Mutating a nanobody against ParB

The surface this nanobody covers is mostly loops, with a little strand and helix, and it mixes acidic side chains with polar and hydrophobic ones. It belongs to the chromosome partitioning protein ParB of Shewanella sp. SNU WT4. The structures and binding effects described here may be plausible, but all are computed and none is measured.

Target sequence: MRKQYHLRNSNKGLQAWDVDNLICLTKDLEVTEHLLNDIRELDEPYWYSLEGEKPTCKSIADHIRLIEATDLSYPIILCPDGRVMDGMHRVVKAFLEGRKFLLAYRLPVLPEPDYVGVDPDDLPYE

Starting nanobody: QVQLQESGGGLVQAGGSLRLSCTTSGLRSSLSILSWFRQAPGEEREFVGAINWDSGGTDYADSVKGRFTISRDNAKNTFYLQMNSLKTEDTAVYYCAAGYKVPGYPRTDASYWGQGTQVTVSS

The predicted pose of the binder on its target:
Amino acid sequence: MRKQYHLRNSNKGLQAWDVDNLICLTKDLEVTEHLLNDIRELDEPYWYSLEGEKPTCKSIADHIRLIEATDLSYPIILCPDGRVMDGMHRVVKAFLEGRKFLLAYRLPVLPEPDYVGVDPDDLPYE
Amino acid sequence: QVQLQESGGGLVQAGGSLRLSCTTSGLRSSLSILSWFRQAPGEEREFVGAINWDSGGTDYADSVKGRFTISRDNAKNTFYLQMNSLKTEDTAVYYCAAGYKVPGYPRTDASYWGQGTQVTVSS
Repeated sequence: MRKQYHLRNSNKGLQAWDVDNLICLTKDLEVTEHLLNDIRELDEPYWYSLEGEKPTCKSIADHIRLIEATDLSYPIILCPDGRVMDGMHRVVKAFLEGRKFLLAYRLPVLPEPDYVGVDPDDLPYE
Repeated sequence: QVQLQESGGGLVQAGGSLRLSCTTSGLRSSLSILSWFRQAPGEEREFVGAINWDSGGTDYADSVKGRFTISRDNAKNTFYLQMNSLKTEDTAVYYCAAGYKVPGYPRTDASYWGQGTQVTVSS
């Protein structure tokens, strides 16, 4: 199983959060329902932004397979500002199913990144 | 080390044109999003435009669309901001920057930055 990271560019370098550590932070949090209309990433370029993948038919099909394989009983993880840190394929699945809400943990504070300034190719993946 | 250096700033009359250059060195293949930002005095830094170095695809802020064009010269490790039909509102320090390809990014930030070059548009 390949390790996953949430990544953000910052003026101090690339910030990386180990998703397993994000999940650990949710152990004592209450799951809440969040409106899909409040998930800004649904209306923003995400996988196929200028910075992302090219929207080839194979890339689209790969994302469809990932969306279909998700389980909406697993809450997504939001940062304090309501941005998706984990679970964007679950967000899209909830949207495709016509749901108004999805389950989420909202972190009370943005945790310190596990890595800063490390090229993505140099991060540990197991 | 990753380095970015802007050049070509200066004074220009409204309606005029100016071309900025950003010379890059030390870029790894993962640093493929090359951007221009600007900051006017007392304002937050704002996105101007970006180019994906691999594909040549570009994106622009609404305020500059149709007037500004980003291009690249891979042989010189340089990318450019061609600014046409300049307005006094375009007066700012312009920064070039490099970022990683990440989902939902980079219109608001980048990982490496130049020192900036002043552009002043007089009426």

Numbering is sequential along each chain, not by an antibody scheme. Mutated residues are always the binder's, and the residues they touch are the target's. Each mutant is built on the running best and compared with it, and its mutations are kept only if predicted binding improves.

Q: Ser30 hydrogen-bonds to target Asp119, Tyr100 rests on Leu14, Asp119 and Pro120, and Asp109 touches Ser10. What follows from Ser30 to Ala, Tyr100 to Arg and Asp109 to Trp?

A: Predicted binding is greatly reduced. The binder shifts, Arg100 pairs with Asp121, and Trp109 takes over the tyrosine's contacts. Binder Ser111 loses its hydrogen bonds, suggesting that the new arrangement disrupts the fit of CDR3.

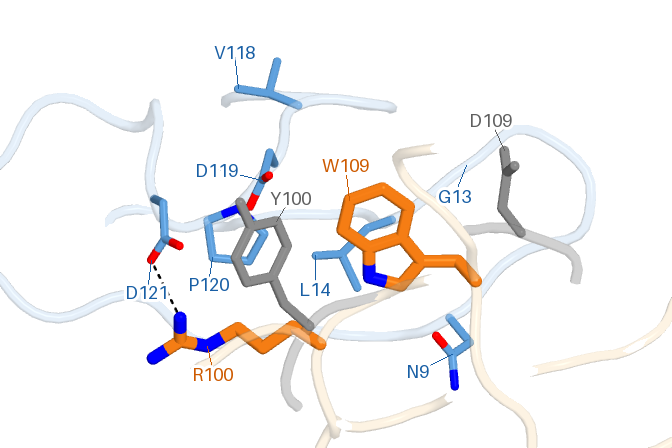
Asp109 to Trp and Tyr100 to Arg near target Asn9 and Pro120, with the old binder overlaid on the new pose (old side chains gray, new orange, target blue). The close-ups each come from a single predicted structure, whose polar contacts are dashed; the description keeps to bonds found in a majority of the models.

Q: Ile51 and Gly57 graze target Leu50, while Ala110 brushes Asn9 through Asn11. How do Ile51 to Met, Gly57 to Leu and Ala110 to Thr fare?

A: They leave predicted binding essentially unchanged. All three remain at the margin of the interface, which probably explains the tolerance.

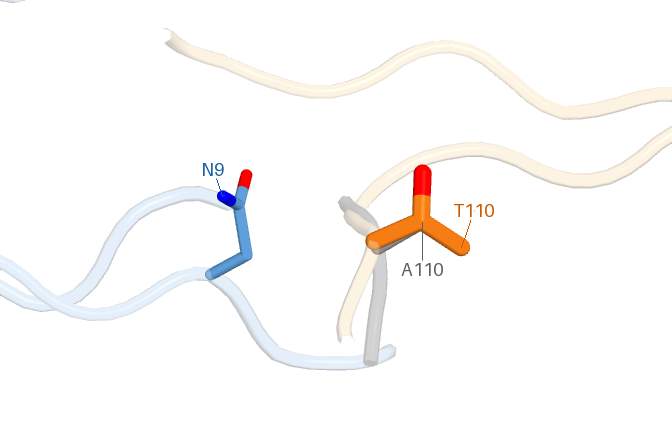
Ala110 to Thr beside target Asn9.

Q: Arg28 forms salt bridges with target Asp119 and Asp122, Gly104 shares a backbone hydrogen bond with Tyr46, and Asp109 meets Ser10. What about Arg28 to Lys, Gly104 to Tyr and Asp109 to Gly?

A: Predicted binding is reduced. Lys28 hardly reaches Asp119, Tyr104 trades the backbone bond for contact with Arg83, and Gly109 leaves Ser10. Any of these losses could contribute.

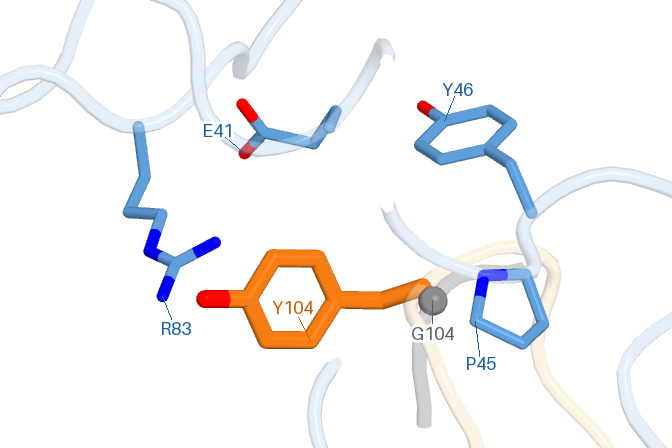
Gly104 to Tyr with target Tyr46 and Arg83.

Q: Arg28 pairs with the target aspartates, Thr58 skims Leu50, and Ser111 hydrogen-bonds to Asn9 and the Leu14 backbone. What do Arg28 to Gly, Thr58 to Leu and Ser111 to Leu do?

A: The result is sharply reduced predicted binding. The binder moves, Leu58 makes a backbone bond with Glu51, and Leu111 lies against Gly13 and Leu14. These contacts apparently cannot replace the lost charge and hydroxyl.

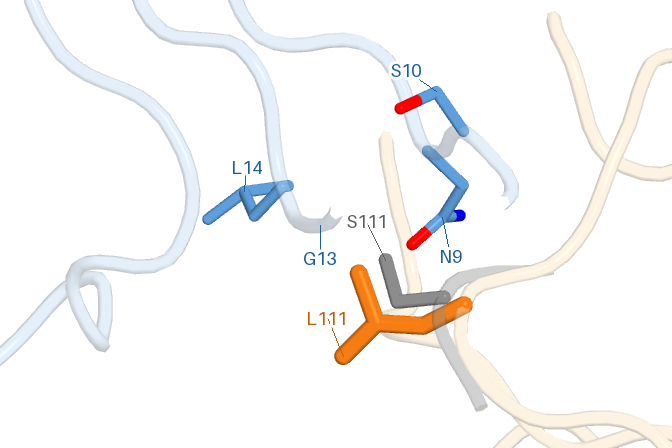
Ser111 to Leu near target Asn9, Gly13 and Leu14.

Q: Trp53 has no lasting target contact, Gly99 grazes Asn9, and Tyr105 grazes Ser49. What comes of Trp53 to Arg, Gly99 to Ser and Tyr105 to Phe?

A: Predicted binding is improved, and this mutant becomes the running best. Ser99 still only grazes Asn9 and the other two have no stable partner, so their contacts do not explain the gain. Added positive charge may suit the acidic surface.

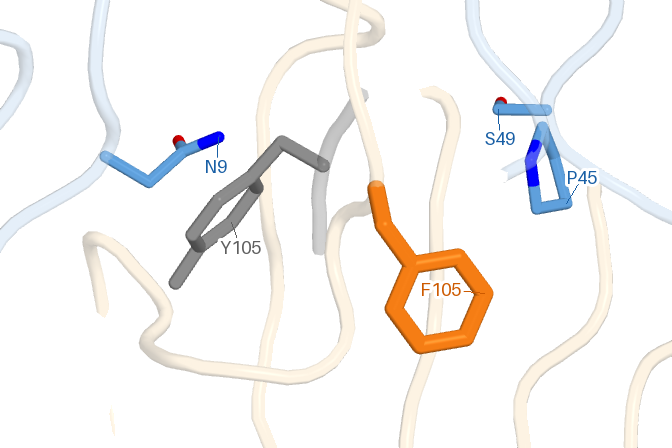
Tyr105 to Phe with target Asn9, Pro45 and Ser49.

Q: Arg28 bridges the target aspartates, Asn52 now hydrogen-bonds to Glu53, and Tyr100 covers Leu14 and Pro120. What happens with Arg28 to Asp, Asn52 to Asp and Tyr100 to Val?

A: Predicted binding is greatly reduced, and the binder cannot be placed reliably. Repulsion between acidic groups and the loss of the aromatic ring are both plausible causes.

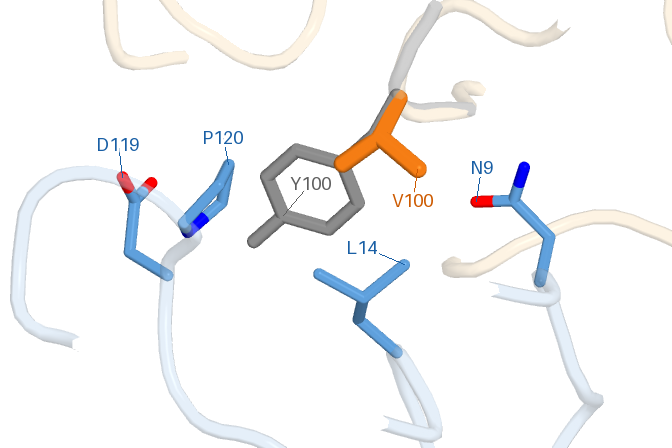
Tyr100 to Val, overlaid on the earlier pose, near target Leu14 and Pro120.

Q: Ala50 lightly touches target Leu50, Phe105 has no settled partner, and Ser111 bonds to Asn9 and Leu14. How about Ala50 to Phe, Phe105 to Gly and Ser111 to Gly?

A: Here predicted binding is much reduced. Phe50 presses on Leu50, but Gly111 makes neither of the serine's hydrogen bonds. The added glycines may also loosen CDR3.

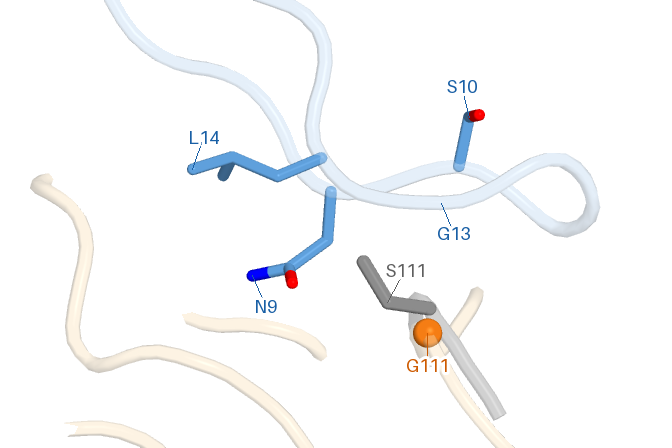
Ser111 to Gly beside target Asn9 and Leu14.

Q: Ser30 bonds to target Asp119, while Tyr100 and Ser111 both engage Asn9 and Leu14. What is the effect of Ser30 to Gly, Tyr100 to Val and Ser111 to Gly?

A: Predicted binding is severely reduced, with no trustworthy model of the complex. Trimming these side chains together probably removes too much of the grip.

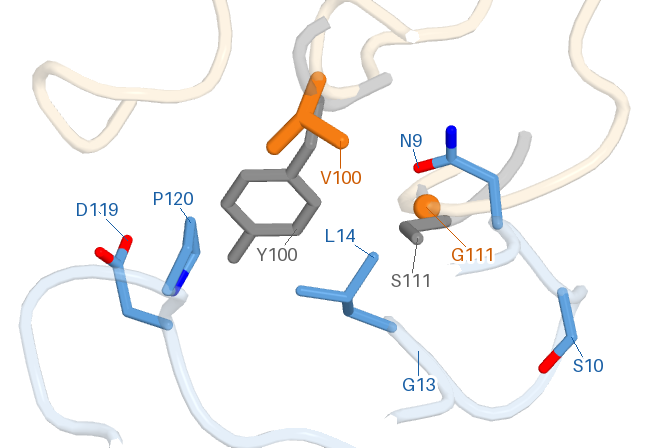
Tyr100 to Val and Ser111 to Gly, overlaid on the earlier pose, with target Asn9, Leu14 and Pro120.

Q: Arg28 pairs with target Asp119 and Asp122, Ser99 skims Asn9, and Val102 sits against Leu7. Where do Arg28 to Lys, Ser99 to Arg and Val102 to Ala lead?

A: They lead to greatly reduced predicted binding. Lys28 keeps the Asp122 salt bridge and Arg99 gains one with Glu51, but Ala102 scarcely reaches Leu7. Lost hydrophobic packing or a poorly accommodated Arg99 may be responsible.

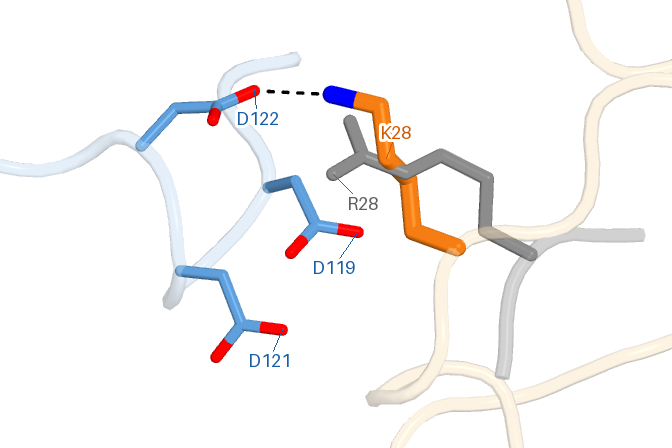
Arg28 to Lys with target Asp119 and Asp122.

Q: Arg28 holds those same aspartates, Ser55 brushes target Glu53, and Phe105 lacks a steady contact. What if Arg28 to Lys comes with Ser55 to Gly and Phe105 to Tyr?

A: Predicted binding is about the same. Lys28 again pairs with Asp122, and Tyr105 meets Leu50. Lysine can apparently serve here, which points to its companion mutations in the earlier losses.

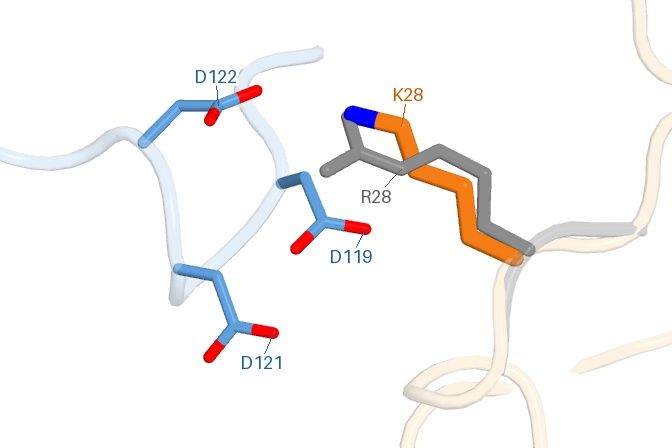
Arg28 to Lys near target Asp119, Asp121 and Asp122.

Q: Arg28 supplies its salt bridges, while Ile51 and Gly57 lie at the edge of target Leu50. What results from Arg28 to Ile, Ile51 to Leu and Gly57 to Met?

A: Predicted binding is strongly reduced. Ile28 touches Asp119 but cannot form a salt bridge. Since positions 51 and 57 tolerate similar mutations in an earlier mutant, the missing charge is the likeliest cause.

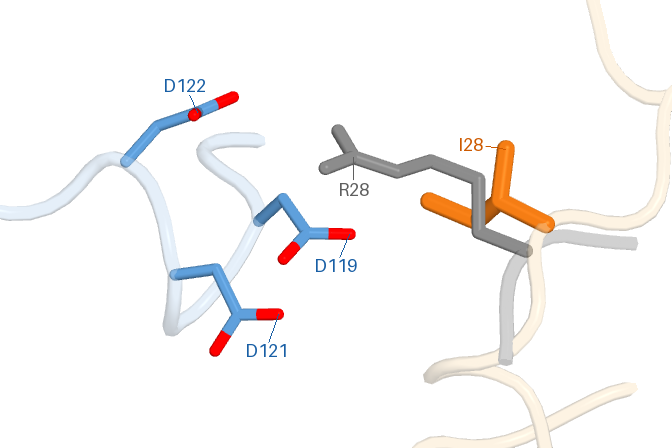
Arg28 to Ile with target Asp119 and Asp122.

Q: Gly57 skims target Leu50, Gly52 and Glu53, Thr58 shares a backbone bond with Gly52, and Tyr100 covers Leu14, Asp119 and Pro120. How do Gly57 to Leu, Thr58 to Phe and Tyr100 to His fare?

A: Together they leave predicted binding greatly reduced. Leu57 fits closer to the target loop, but Phe58 loses the backbone bond and His100 loses contact with Asp119. Either loss might outweigh the added packing.

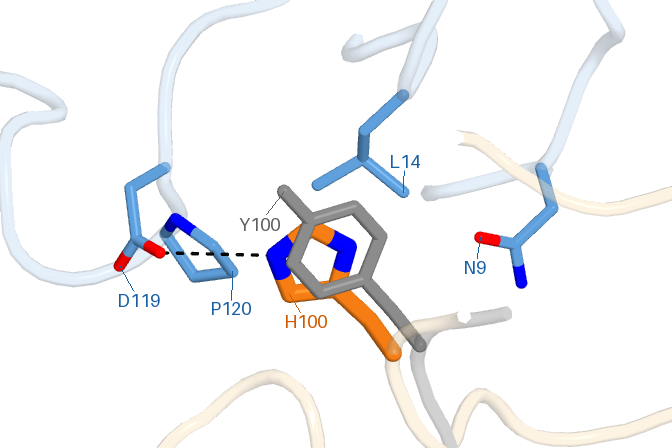
Tyr100 to His among target Leu14, Asp119 and Pro120.

Q: Ser30 bonds to target Asp119, Pro103 rests on Tyr46, and Phe105 has no regular partner. What about Ser30 to Arg, Pro103 to Leu and Phe105 to Leu?

A: Overall, predicted binding is little changed. Arg30 pairs with Asp121, Leu103 meets Tyr46 and Trp47, and Leu105 reaches Arg8 and Arg83. These gains may offset the hydrogen bonds lost at binder positions 30 and 104.

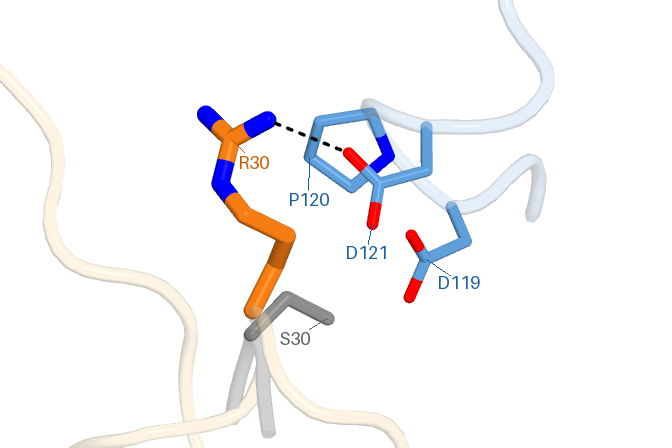
Ser30 to Arg beside target Asp119, Pro120 and Asp121.

Q: Ser30 bonds to target Asp119, Ser99 grazes Asn9, and Gly104 bonds to the Tyr46 backbone. What follows Ser30 to Thr, Ser99 to Ala and Gly104 to Tyr?

A: Predicted binding is reduced. Thr30 keeps its bond and Ala99 stays marginal, while Tyr104 leaves Tyr46 for His6, Arg8 and Arg83. Glycine may permit a loop shape that tyrosine hinders.

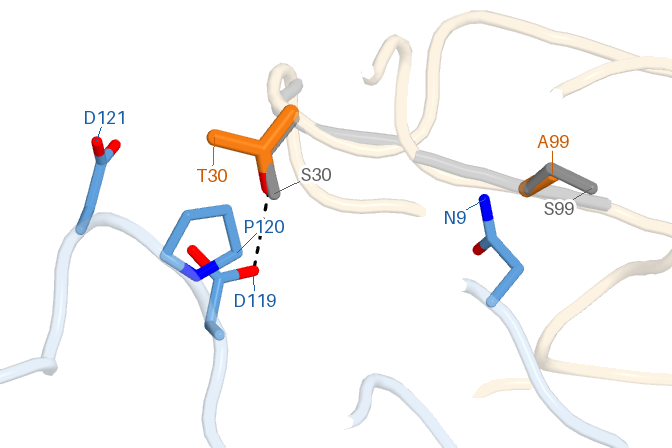
Ser30 to Thr and Ser99 to Ala with target Asn9 and Asp119.

Q: Ser30 and Tyr100 both contact target Asp119 and Pro120, and Gly104 bonds to Tyr46. What do Ser30 to Gly, Tyr100 to Arg and Gly104 to Phe bring?

A: They bring greatly reduced predicted binding, and no dependable pose emerges. Disturbing CDR1 and CDR3 at once may leave too little to position the binder.

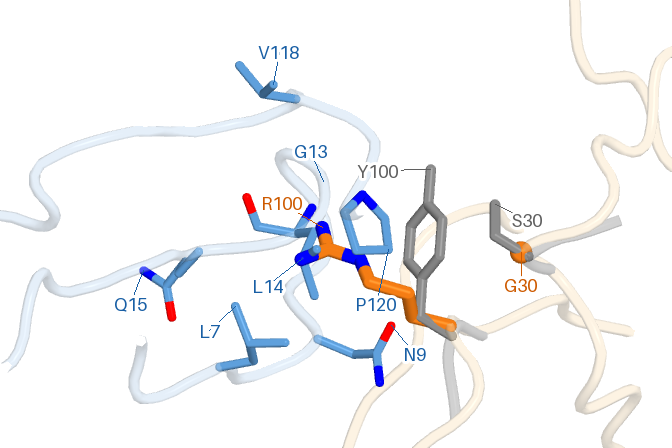
Tyr100 to Arg and Ser30 to Gly, overlaid on the earlier pose, near target Leu14 and Pro120.

Q: Thr58 bonds to the backbone of target Gly52, Phe105 has no persistent contact, and Ser111 bonds to Asn9 and Leu14. What happens with Thr58 to Ile, Phe105 to Leu and Ser111 to Thr?

A: For this mutant, predicted binding is reduced. Thr111 bonds to Asn9 but not Leu14, and Ile58 loses its backbone bond. The Leu14 bond also disappears in the second mutant without evident cost, so position 58 may matter more here.

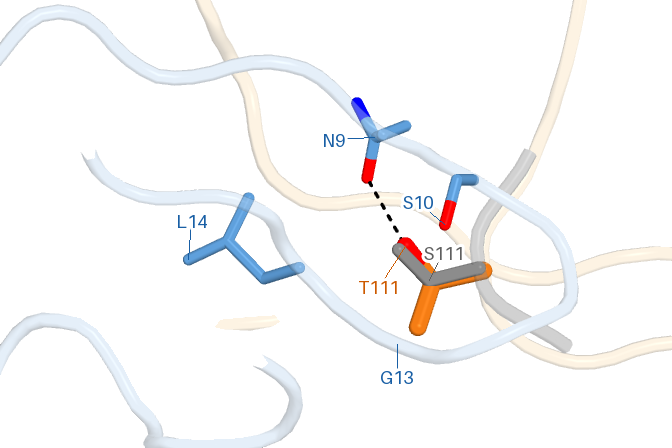
Ser111 to Thr beside target Asn9, Gly13 and Leu14.

Q: Gly57 skims target Leu50, Gly52 and Glu53, Ser99 brushes Asn9, and Pro103 rests on Tyr46. How about Gly57 to Ala, Ser99 to Leu and Pro103 to Ala?

A: Predicted binding is improved, and all three mutations are kept. Ala57 settles against Gly52 and Glu53, Leu99 lies against Asn9, and Ala103 retains Tyr46. The gain plausibly comes from turning glancing contacts into closer packing.

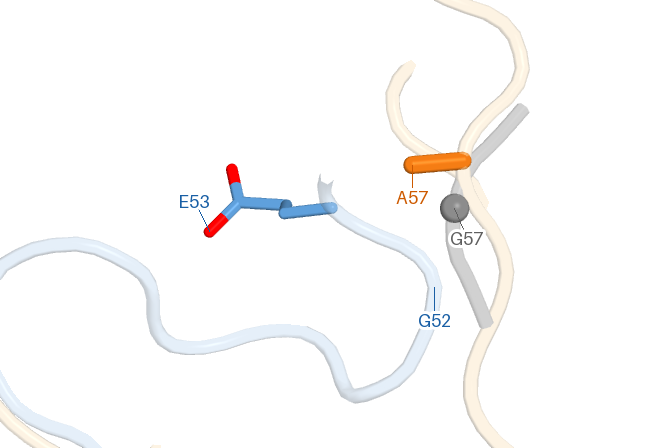
Gly57 to Ala with target Gly52 and Glu53.

This last mutant is the overall best, with predicted binding greatly improved over the start. It carries Trp53 to Arg, Gly57 to Ala, Gly99 to Leu (by way of Ser), Pro103 to Ala and Tyr105 to Phe.

Final nanobody: QVQLQESGGGLVQAGGSLRLSCTTSGLRSSLSILSWFRQAPGEEREFVGAINRDSGATDYADSVKGRFTISRDNAKNTFYLQMNSLKTEDTAVYYCAALYKVAGFPRTDASYWGQGTQVTVSS

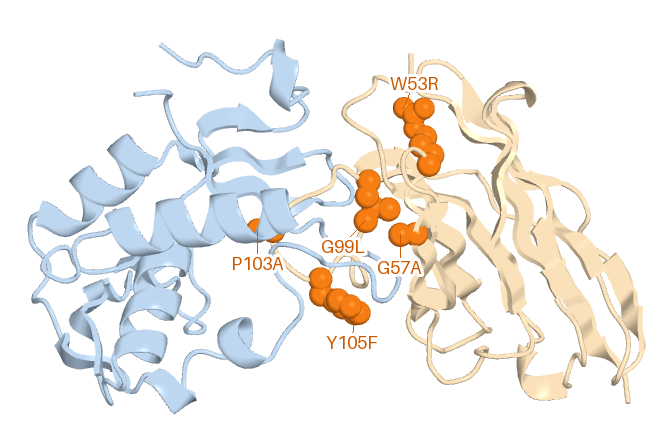
The whole final complex, with the target pale blue, the binder pale orange and the side chains that differ from the start as orange spheres.

Because the mutations always come in groups, lessons about single positions are inferences. The predictions favor a positive side chain at binder position 28, facing target Asp119 and Asp122. They also favor tyrosine at 100, over Leu14, Asp119 and Pro120, and serine at 111, whose small hydroxyl suits Asn9. Binder Thr58 and Gly104 supply backbone hydrogen bonds, and Val102 offers hydrophobic contact to Leu7.

Predicted gains come around this core, with alanine at 57 and leucine at 99 adding packing, while positions 30, 103 and 105 accept some variety. The predictions argue against removing the charge at 28, replacing Tyr100 or Ser111, and placing large hydrophobic side chains at 58 or aromatic ones at 104, even when new contacts appear in exchange.